Researcher: The site on this DUF2249 domain-containing protein from Pseudomonadota is mostly helical and mixes charged side chains with hydrophobic ones. An antibody covering it has to make up for the water it strips from those charges. I have an Fv to start from, numbered sequentially along each chain rather than by an antibody scheme.

The target is: MNDLLDLRALPAPEPMERVLDALDSLADGARLRVLLAREPHPLYGILARTGYRWRSEWQDDGCLVTIARNA

The starting heavy and light chains are: VH: QVQLVQSGAEVKKPGASVKVSCKASGYNKKLLRINWMRQAPGQGLEWMGWIDSKDGKTKYADKFQGRVTFTLDTSISTAYMELSRLRSDDTAVYYCARTLKKVRVLRYWGQGTLVTVSS VL: DVVMTQSPLSLPVTLGQPASISCRSSQSVVDSYGNTHLHWYLQKPGQSPQLLIYKVFTLASGVPDRFSGSGSGTDFTLKISRVEAEDVGVYYCMQGLYLPYTFGQGTKLEIK

Predicted structure:
Amino acid sequence: MNDLLDLRALPAPEPMERVLDALDSLADGARLRVLLAREPHPLYGILARTGYRWRSEWQDDGCLVTIARNA
Amino acid sequence: QVQLVQSGAEVKKPGASVKVSCKASGYNKKLLRINWMRQAPGQGLEWMGWIDSKDGKTKYADKFQGRVTFTLDTSISTAYMELSRLRSDDTAVYYCARTLKKVRVLRYWGQGTLVTVSS
Amino acid sequence: DVVMTQSPLSLPVTLGQPASISCRSSQSVVDSYGNTHLHWYLQKPGQSPQLLIYKVFTLASGVPDRFSGSGSGTDFTLKISRVEAEDVGVYYCMQGLYLPYTFGQGTKLEIK
């Protein structure tokens, strides 16, 4: 089971920096699951240009984004 | 927070070598890609090169090629820079910094290590 | 090597007034995807450099919104809308596209 990275308490723009840092250490074939206070629209452009796919799901108190490298 | 903590100040004679350490801590202790910069007194910043912990690959600026070596000890989250055949104009503060690779920026910086080369 | 040229090199500013720092690269720092690898750092007195702005426009975490970046191609600008005492230090632009990575000469901002 991939660990959840909960960044809801962090002020913008720190959550995006934390996600980018975590992606740099993400093992091949692994998923990164991130819980954010807001939908991270600026992140999606970076993900698309750097070879990632993602899925977002709104929850009562946050946006869960699951990220994996394109196959 | 991610922190990069460098070893303490060093005083060296010309012709000697110095080895500076850079230890990562915080929510992500991985080294990832560590860059090394230096700053001579009263001067600007100069990039020396980087080492990538994923594959051990190094890049050295041409000016330092043959005199500098970057190494890693991932078991203790520490990067090293060794500069040999020191000259008085190598007197500088040496910095390590970790890249956010997706945006190619030096996001997290060490506090700096003063290396003084004097006779 | 890509040469980064800053102006002015010395910038005395009255508290509360705006400040503007220019950076010019000797060649384009835009990659094939349209990303511009131009970054700004501040080195406060006695401290290590800290990231202010990356990719021309994006404020780093903890940087107040009175800082902004602009520019394209080879010409870039850092602006401070109202200078505060804690903004004193040396500002560097950096290009991160071509090796070796290169910094501008620095712009020393002082309160007059």

Modeller: Every structure and binding outcome here is computed, and none is measured. The starting design, our current lead, has no reliably predicted position on the target.

Researcher: I only have budget for mutants that improve binding. Does light Y33K qualify?

Modeller: It doesn't; predicted binding goes down. The substitution trades an aromatic ring in CDR-L1 for a flexible, positively charged chain. Neither version has a dependable pose, so I cannot trace the loss to a contact.

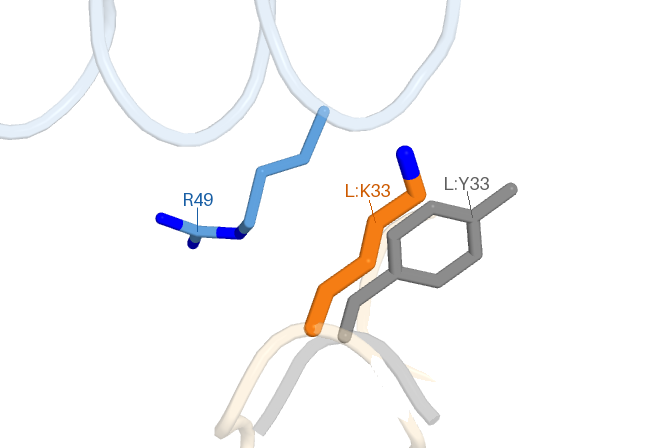
Light Y33K near target Arg49, with the old side chain in gray, the new one in orange and the target in blue. The close-ups each come from a single predicted structure, whose polar contacts are dashed; only those that persist from model to model count as bonds in the text.

Researcher: How does heavy Y27T/L32I with light S61R compare with the current lead in affinity?

Modeller: It falls short in the predictions. CDR-H1 loses a ring and has a leucine swapped for its isomer, while CDR-L2 gains a long cation in place of a small serine. The placement remains uncertain, and the three effects cannot be separated.

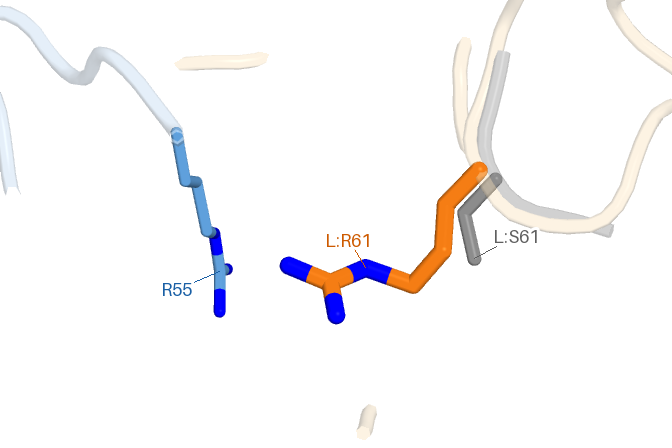
Light S61R near target Arg55, with the old binder laid onto the new pose.

Researcher: Does heavy L32K leave affinity intact?

Modeller: No, predicted affinity drops. A hydrophobic CDR-H1 side chain becomes charged. Lysine is costly to bury without a partner, but there is no trustworthy pose to show whether that happens here.

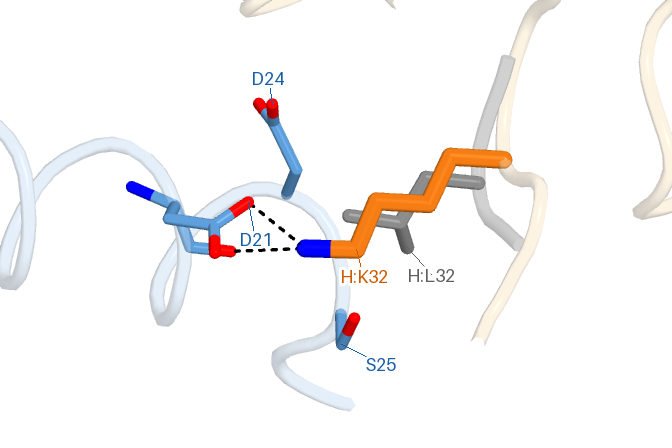
Heavy L32K with target Asp21, Asp24 and Ser25.

Researcher: Does light S61F earn a place in the budget?

Modeller: It doesn't; computed binding weakens. Phenylalanine, like the earlier arginine, is much larger than this CDR-L2 serine. The position may have little room, although that is only an inference while the complex stays ill defined.

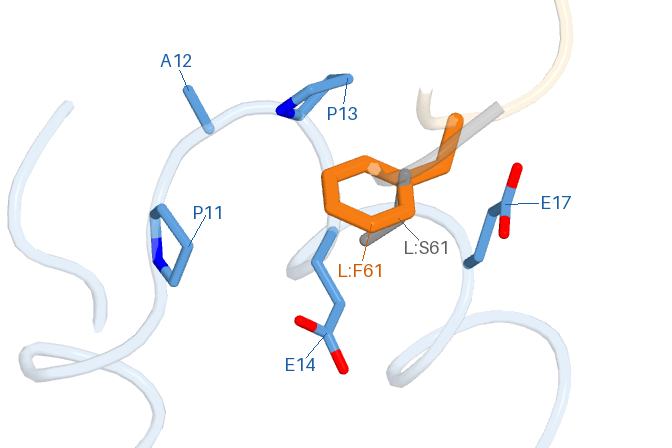
Light S61F with target Pro11, Ala12, Pro13, Glu14 and Glu17.

Researcher: Where does heavy L32K/L100Y with light T58I stand against the current lead?

Modeller: Its predicted affinity is lower. It repeats the lysine that is unfavorable alone, puts an aromatic ring into CDR-H3 and removes a hydroxyl from CDR-L2. The lysine may contribute to the loss, but without reliable contacts I can only say that the other two do not rescue it.

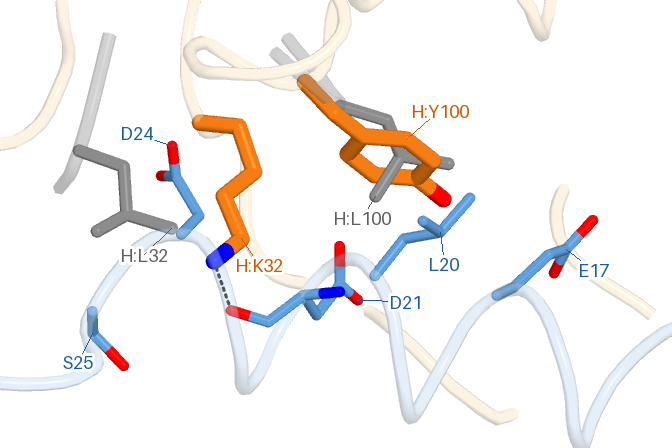
Heavy L32K/L100Y with target Glu17, Leu20, Asp21, Asp24 and Ser25.

Researcher: Is affinity preserved with heavy T99N?

Modeller: No, it is predicted to fall. This CDR-H3 position exchanges a beta-branched alcohol for an amide. That could alter the loop's preferred shape, but no settled pose is available to support the idea.

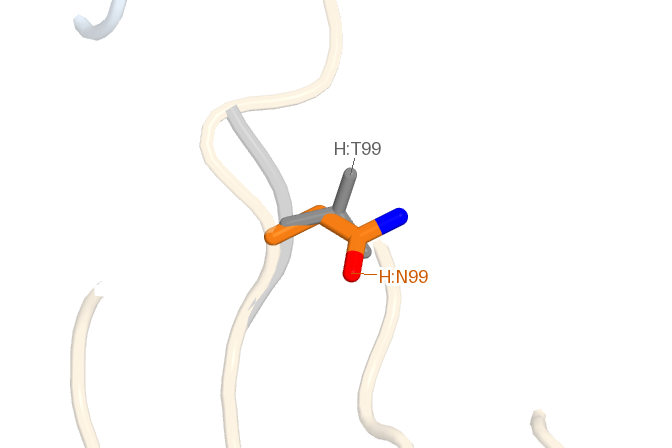
Heavy T99N, with no target residue close enough to draw.

Researcher: Does heavy K30H with light T58R/L99Y qualify as an improvement?

Modeller: It doesn't; modelled binding goes down. A CDR-H1 lysine becomes a mostly neutral histidine, CDR-L2 gains a positive charge, and a CDR-L3 leucine becomes aromatic. The binder's position is still unresolved, and no single substitution can take the blame.

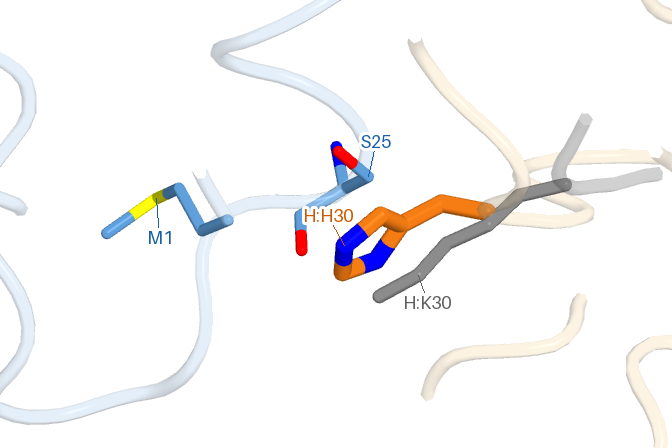
Heavy K30H with target Met1 and Ser25.

Researcher: How does heavy T99V compare with the current lead?

Modeller: It matches it closely in predicted affinity, so the starting design stays. Valine keeps threonine's shape while replacing its hydroxyl with a methyl group. That suggests the hydroxyl matters little in this background, though neither design has a firm pose.

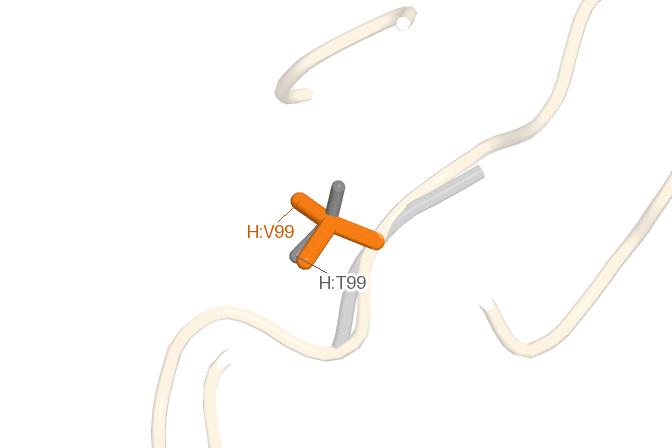
Heavy T99V, with no target residue within drawing range.

Researcher: Does light H37Y leave affinity intact?

Modeller: Predicted affinity actually increases, and this mutant becomes the current lead. The complex now has a well-defined pose, yet light Tyr37, in CDR-L1, makes no consistent contact with the target. The larger ring might support the neighboring loops, but direct contacts do not explain the gain.

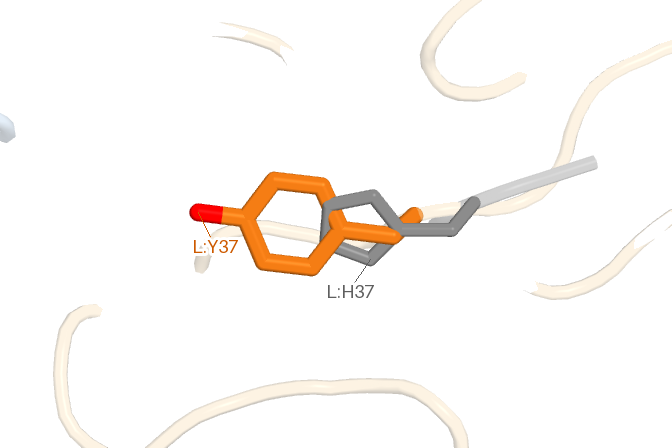
Light H37Y, with no target residue near enough to show.

Researcher: On that background, is heavy K102W worth the budget?

Modeller: It isn't; predicted binding drops sharply. Heavy Lys102 in CDR-H3 lies against target Leu20, Thr50 and Tyr52, forms a salt bridge with target Asp24 and hydrogen bonds to that same tyrosine, although it sits near the like charge of target Arg69. With tryptophan, the defined pose is lost. The rigid double ring is probably too bulky for this spot, and it cannot keep the salt bridge.

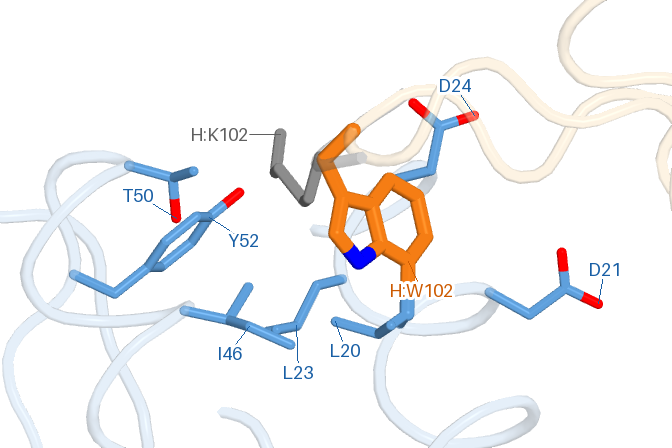
Heavy K102W among target Leu20, Leu23, Asp24, Ile46, Thr50 and Tyr52.

Researcher: How does heavy R107Y fare against the current lead?

Modeller: It falls far short in computed affinity. Heavy Arg107, also in CDR-H3, rests against target Glu17 and forms a salt bridge with it. The tyrosine mutant cannot be placed reliably. A neutral ring offers the carboxylate no countercharge, so I infer that this ion pair helps anchor the binder.

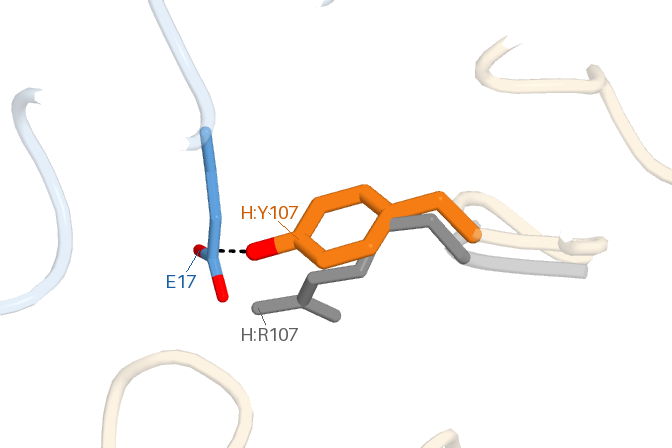
Heavy R107Y with target Glu17.

Researcher: Does affinity survive heavy N28D?

Modeller: No, the predicted loss is large. Heavy Asn28 in CDR-H1 hydrogen bonds to target Asp21 and Ser25, whereas the mutant has no settled pose. Aspartate is nearly the same shape, but it lacks the amide's hydrogen bond donor and would bring a negative charge up to target Asp21. That mismatch is the likely cause.

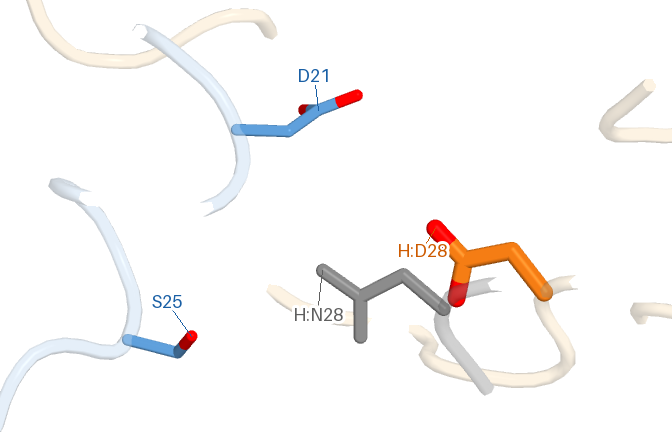
Heavy N28D with target Asp21 and Ser25.

Researcher: Does heavy K102M with light N35Q/Y54N make the cut?

Modeller: It doesn't; modelled binding falls steeply, and the pose becomes uncertain. Methionine gives up the salt bridge from heavy Lys102 to target Asp24. In the current lead, light Asn35 in CDR-L1 only grazes target Arg49, and light Tyr54 in the framework brushes target Met16, Glu17 and Leu20. Losing the charge, lengthening the amide or removing the ring could each matter, and this mutant cannot tell them apart.

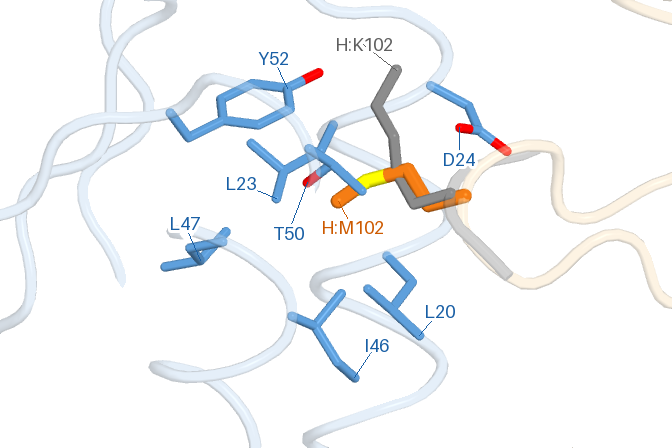
Heavy K102M among target Leu20, Leu23, Asp24, Ile46, Thr50 and Tyr52.

Researcher: How does heavy K102V compare in affinity?

Modeller: It is predicted to outperform the current lead by a wide margin, and it takes over. Heavy Val102 keeps the packing against target Leu20, Thr50 and Tyr52 and adds target Leu23. The salt bridge and the hydrogen bond to target Tyr52 are gone, but its backbone hydrogen bonds to target Asp24, and the repulsion from target Arg69 disappears. Elsewhere, light Asn35 gains a hydrogen bond to the backbone of target Arg49.

This patch seems to suit a compact, branched hydrophobic residue. Hydrophobicity alone appears insufficient, given the result with tryptophan and, less cleanly, with methionine.

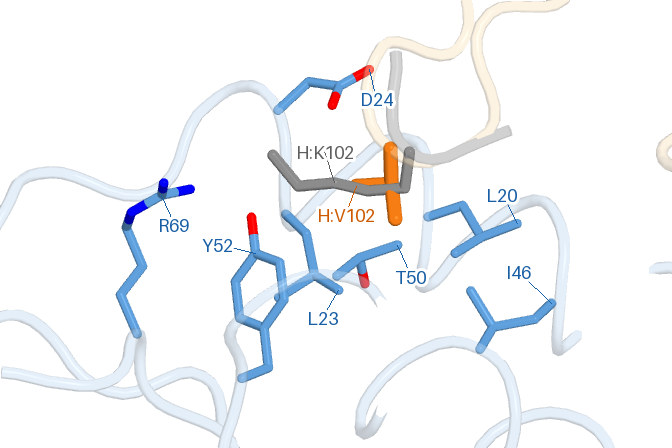
Heavy K102V among target Leu20, Leu23, Asp24, Thr50, Tyr52 and Arg69.

Researcher: Does light Y33K/N35Y/Y37N leave affinity intact?

Modeller: No, predicted affinity drops a long way. In the current lead, light Asn35 lies against target Arg49 and hydrogen bonds to its backbone, while light Tyr33 and Tyr37 skim target Arg49 and Thr50, respectively. Changing all three leaves no dependable pose. Lysine may repel the arginine, tyrosine may not fit where the amide sits, and the helpful ring at light position 37 is removed. Their shares of the loss are unknown.

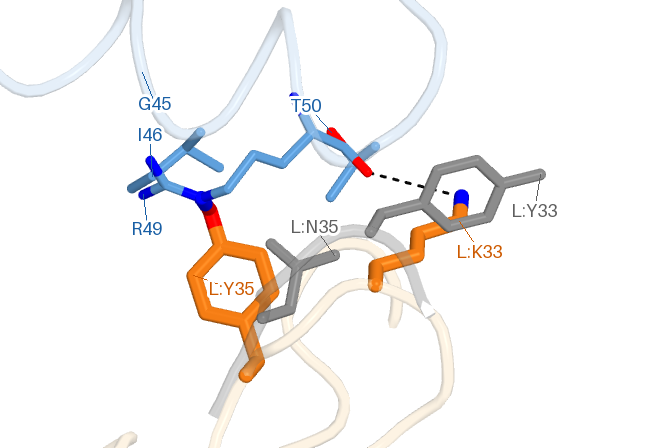
Light Y33K/N35Y with target Gly45, Ile46, Arg49 and Thr50.

Researcher: Does heavy T99E qualify for the budget?

Modeller: It qualifies; predicted binding goes up, and the glutamate is carried forward. The contacts do not account for this. Both threonine and glutamate have only marginal contact with target Asp24, and light Asn35 even loses its packing against target Arg49. An effect within the antibody is possible, perhaps through a charge that asparagine and valine lack, but those mutants belong to an earlier background.

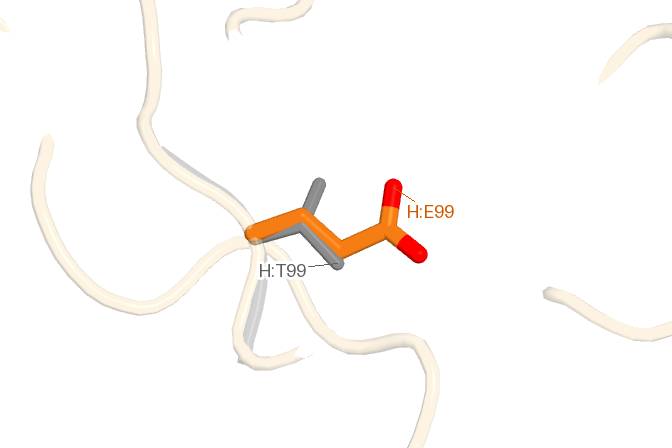
Heavy T99E, with no target residue close enough to appear.

Researcher: How does heavy L32G/V102I with light Y33N compare with the current lead?

Modeller: It outperforms it in predicted affinity, and all three substitutions stay. Heavy Ile102 covers target Leu20, Leu23, Thr50 and Tyr52 as valine does, though without the backbone hydrogen bond to target Asp24. Light Asn33 replaces a glancing contact with a hydrogen bond to the backbone of target Arg49.

Heavy Gly32 gives up leucine's packing against target Asp24 and Ser25, and heavy Lys30 stops resting on that serine, while heavy Lys54 gains a hydrogen bond to the backbone of target Leu26. The loops may be settling differently, but no one substitution can be credited.

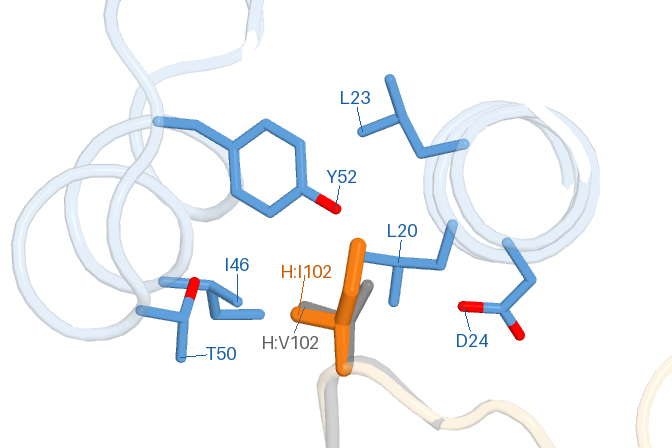
Heavy V102I among target Leu20, Leu23, Asp24, Ile46, Thr50 and Tyr52.

Researcher: Which design ranks highest overall?

Modeller: That last mutant, whose predicted binding is far better than the start's. Relative to the start, it carries heavy L32G/T99E/K102I and light Y33N/H37Y.

Its chains are: VH: QVQLVQSGAEVKKPGASVKVSCKASGYNKKLGRINWMRQAPGQGLEWMGWIDSKDGKTKYADKFQGRVTFTLDTSISTAYMELSRLRSDDTAVYYCARELKIVRVLRYWGQGTLVTVSS VL: DVVMTQSPLSLPVTLGQPASISCRSSQSVVDSNGNTYLHWYLQKPGQSPQLLIYKVFTLASGVPDRFSGSGSGTDFTLKISRVEAEDVGVYYCMQGLYLPYTFGQGTKLEIK

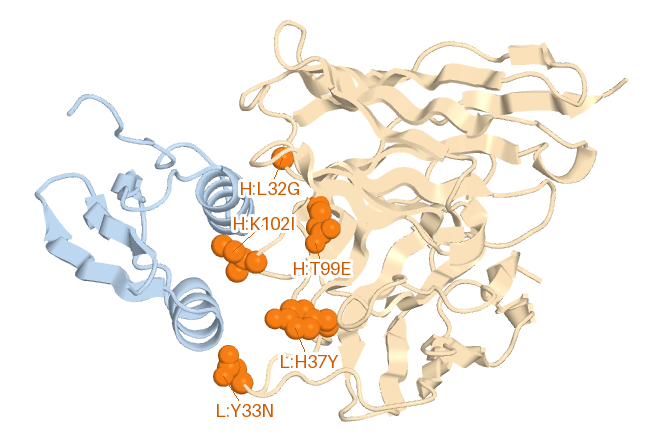
The whole final complex, with the target in pale blue, the binder in pale orange and the side chains that differ from the start as orange spheres.

Researcher: What does this target want from a binder?

Modeller: The predictions favor aliphatic CDR-H3 side chains around target Leu20. Heavy Leu100, Ile102 and Val103 all meet it, and heavy Val103 also reaches target Ile46. Heavy position 102 does best with a beta-branched hydrophobic residue, with the cleanest evidence for valine.

Around that core, they favor positive charges and hydrogen bond donors facing the target's acids. Heavy Arg107 pairs with target Glu17, heavy Arg98 and Asn28 with target Asp21, and heavy Lys54 with target Asp28, while the backbone of heavy Lys101 bonds to target Asp24. Heavy Tyr27 lies against target Arg18. In the light chain, the short amides of Asn33 and Asn35 hydrogen bond to target Arg49, and the small Ser61 fits against target Pro13 and Glu14. Light Tyr37 and heavy Glu99 are favored too, for reasons the contacts leave open.

The predictions argue against a bulky ring at heavy 102 or light 61, an acid at heavy 28, and giving up the arginine at heavy 107. Lysine at heavy 32 or light 33 and asparagine at heavy 99 are also disfavored, though without a reliable structure to show why.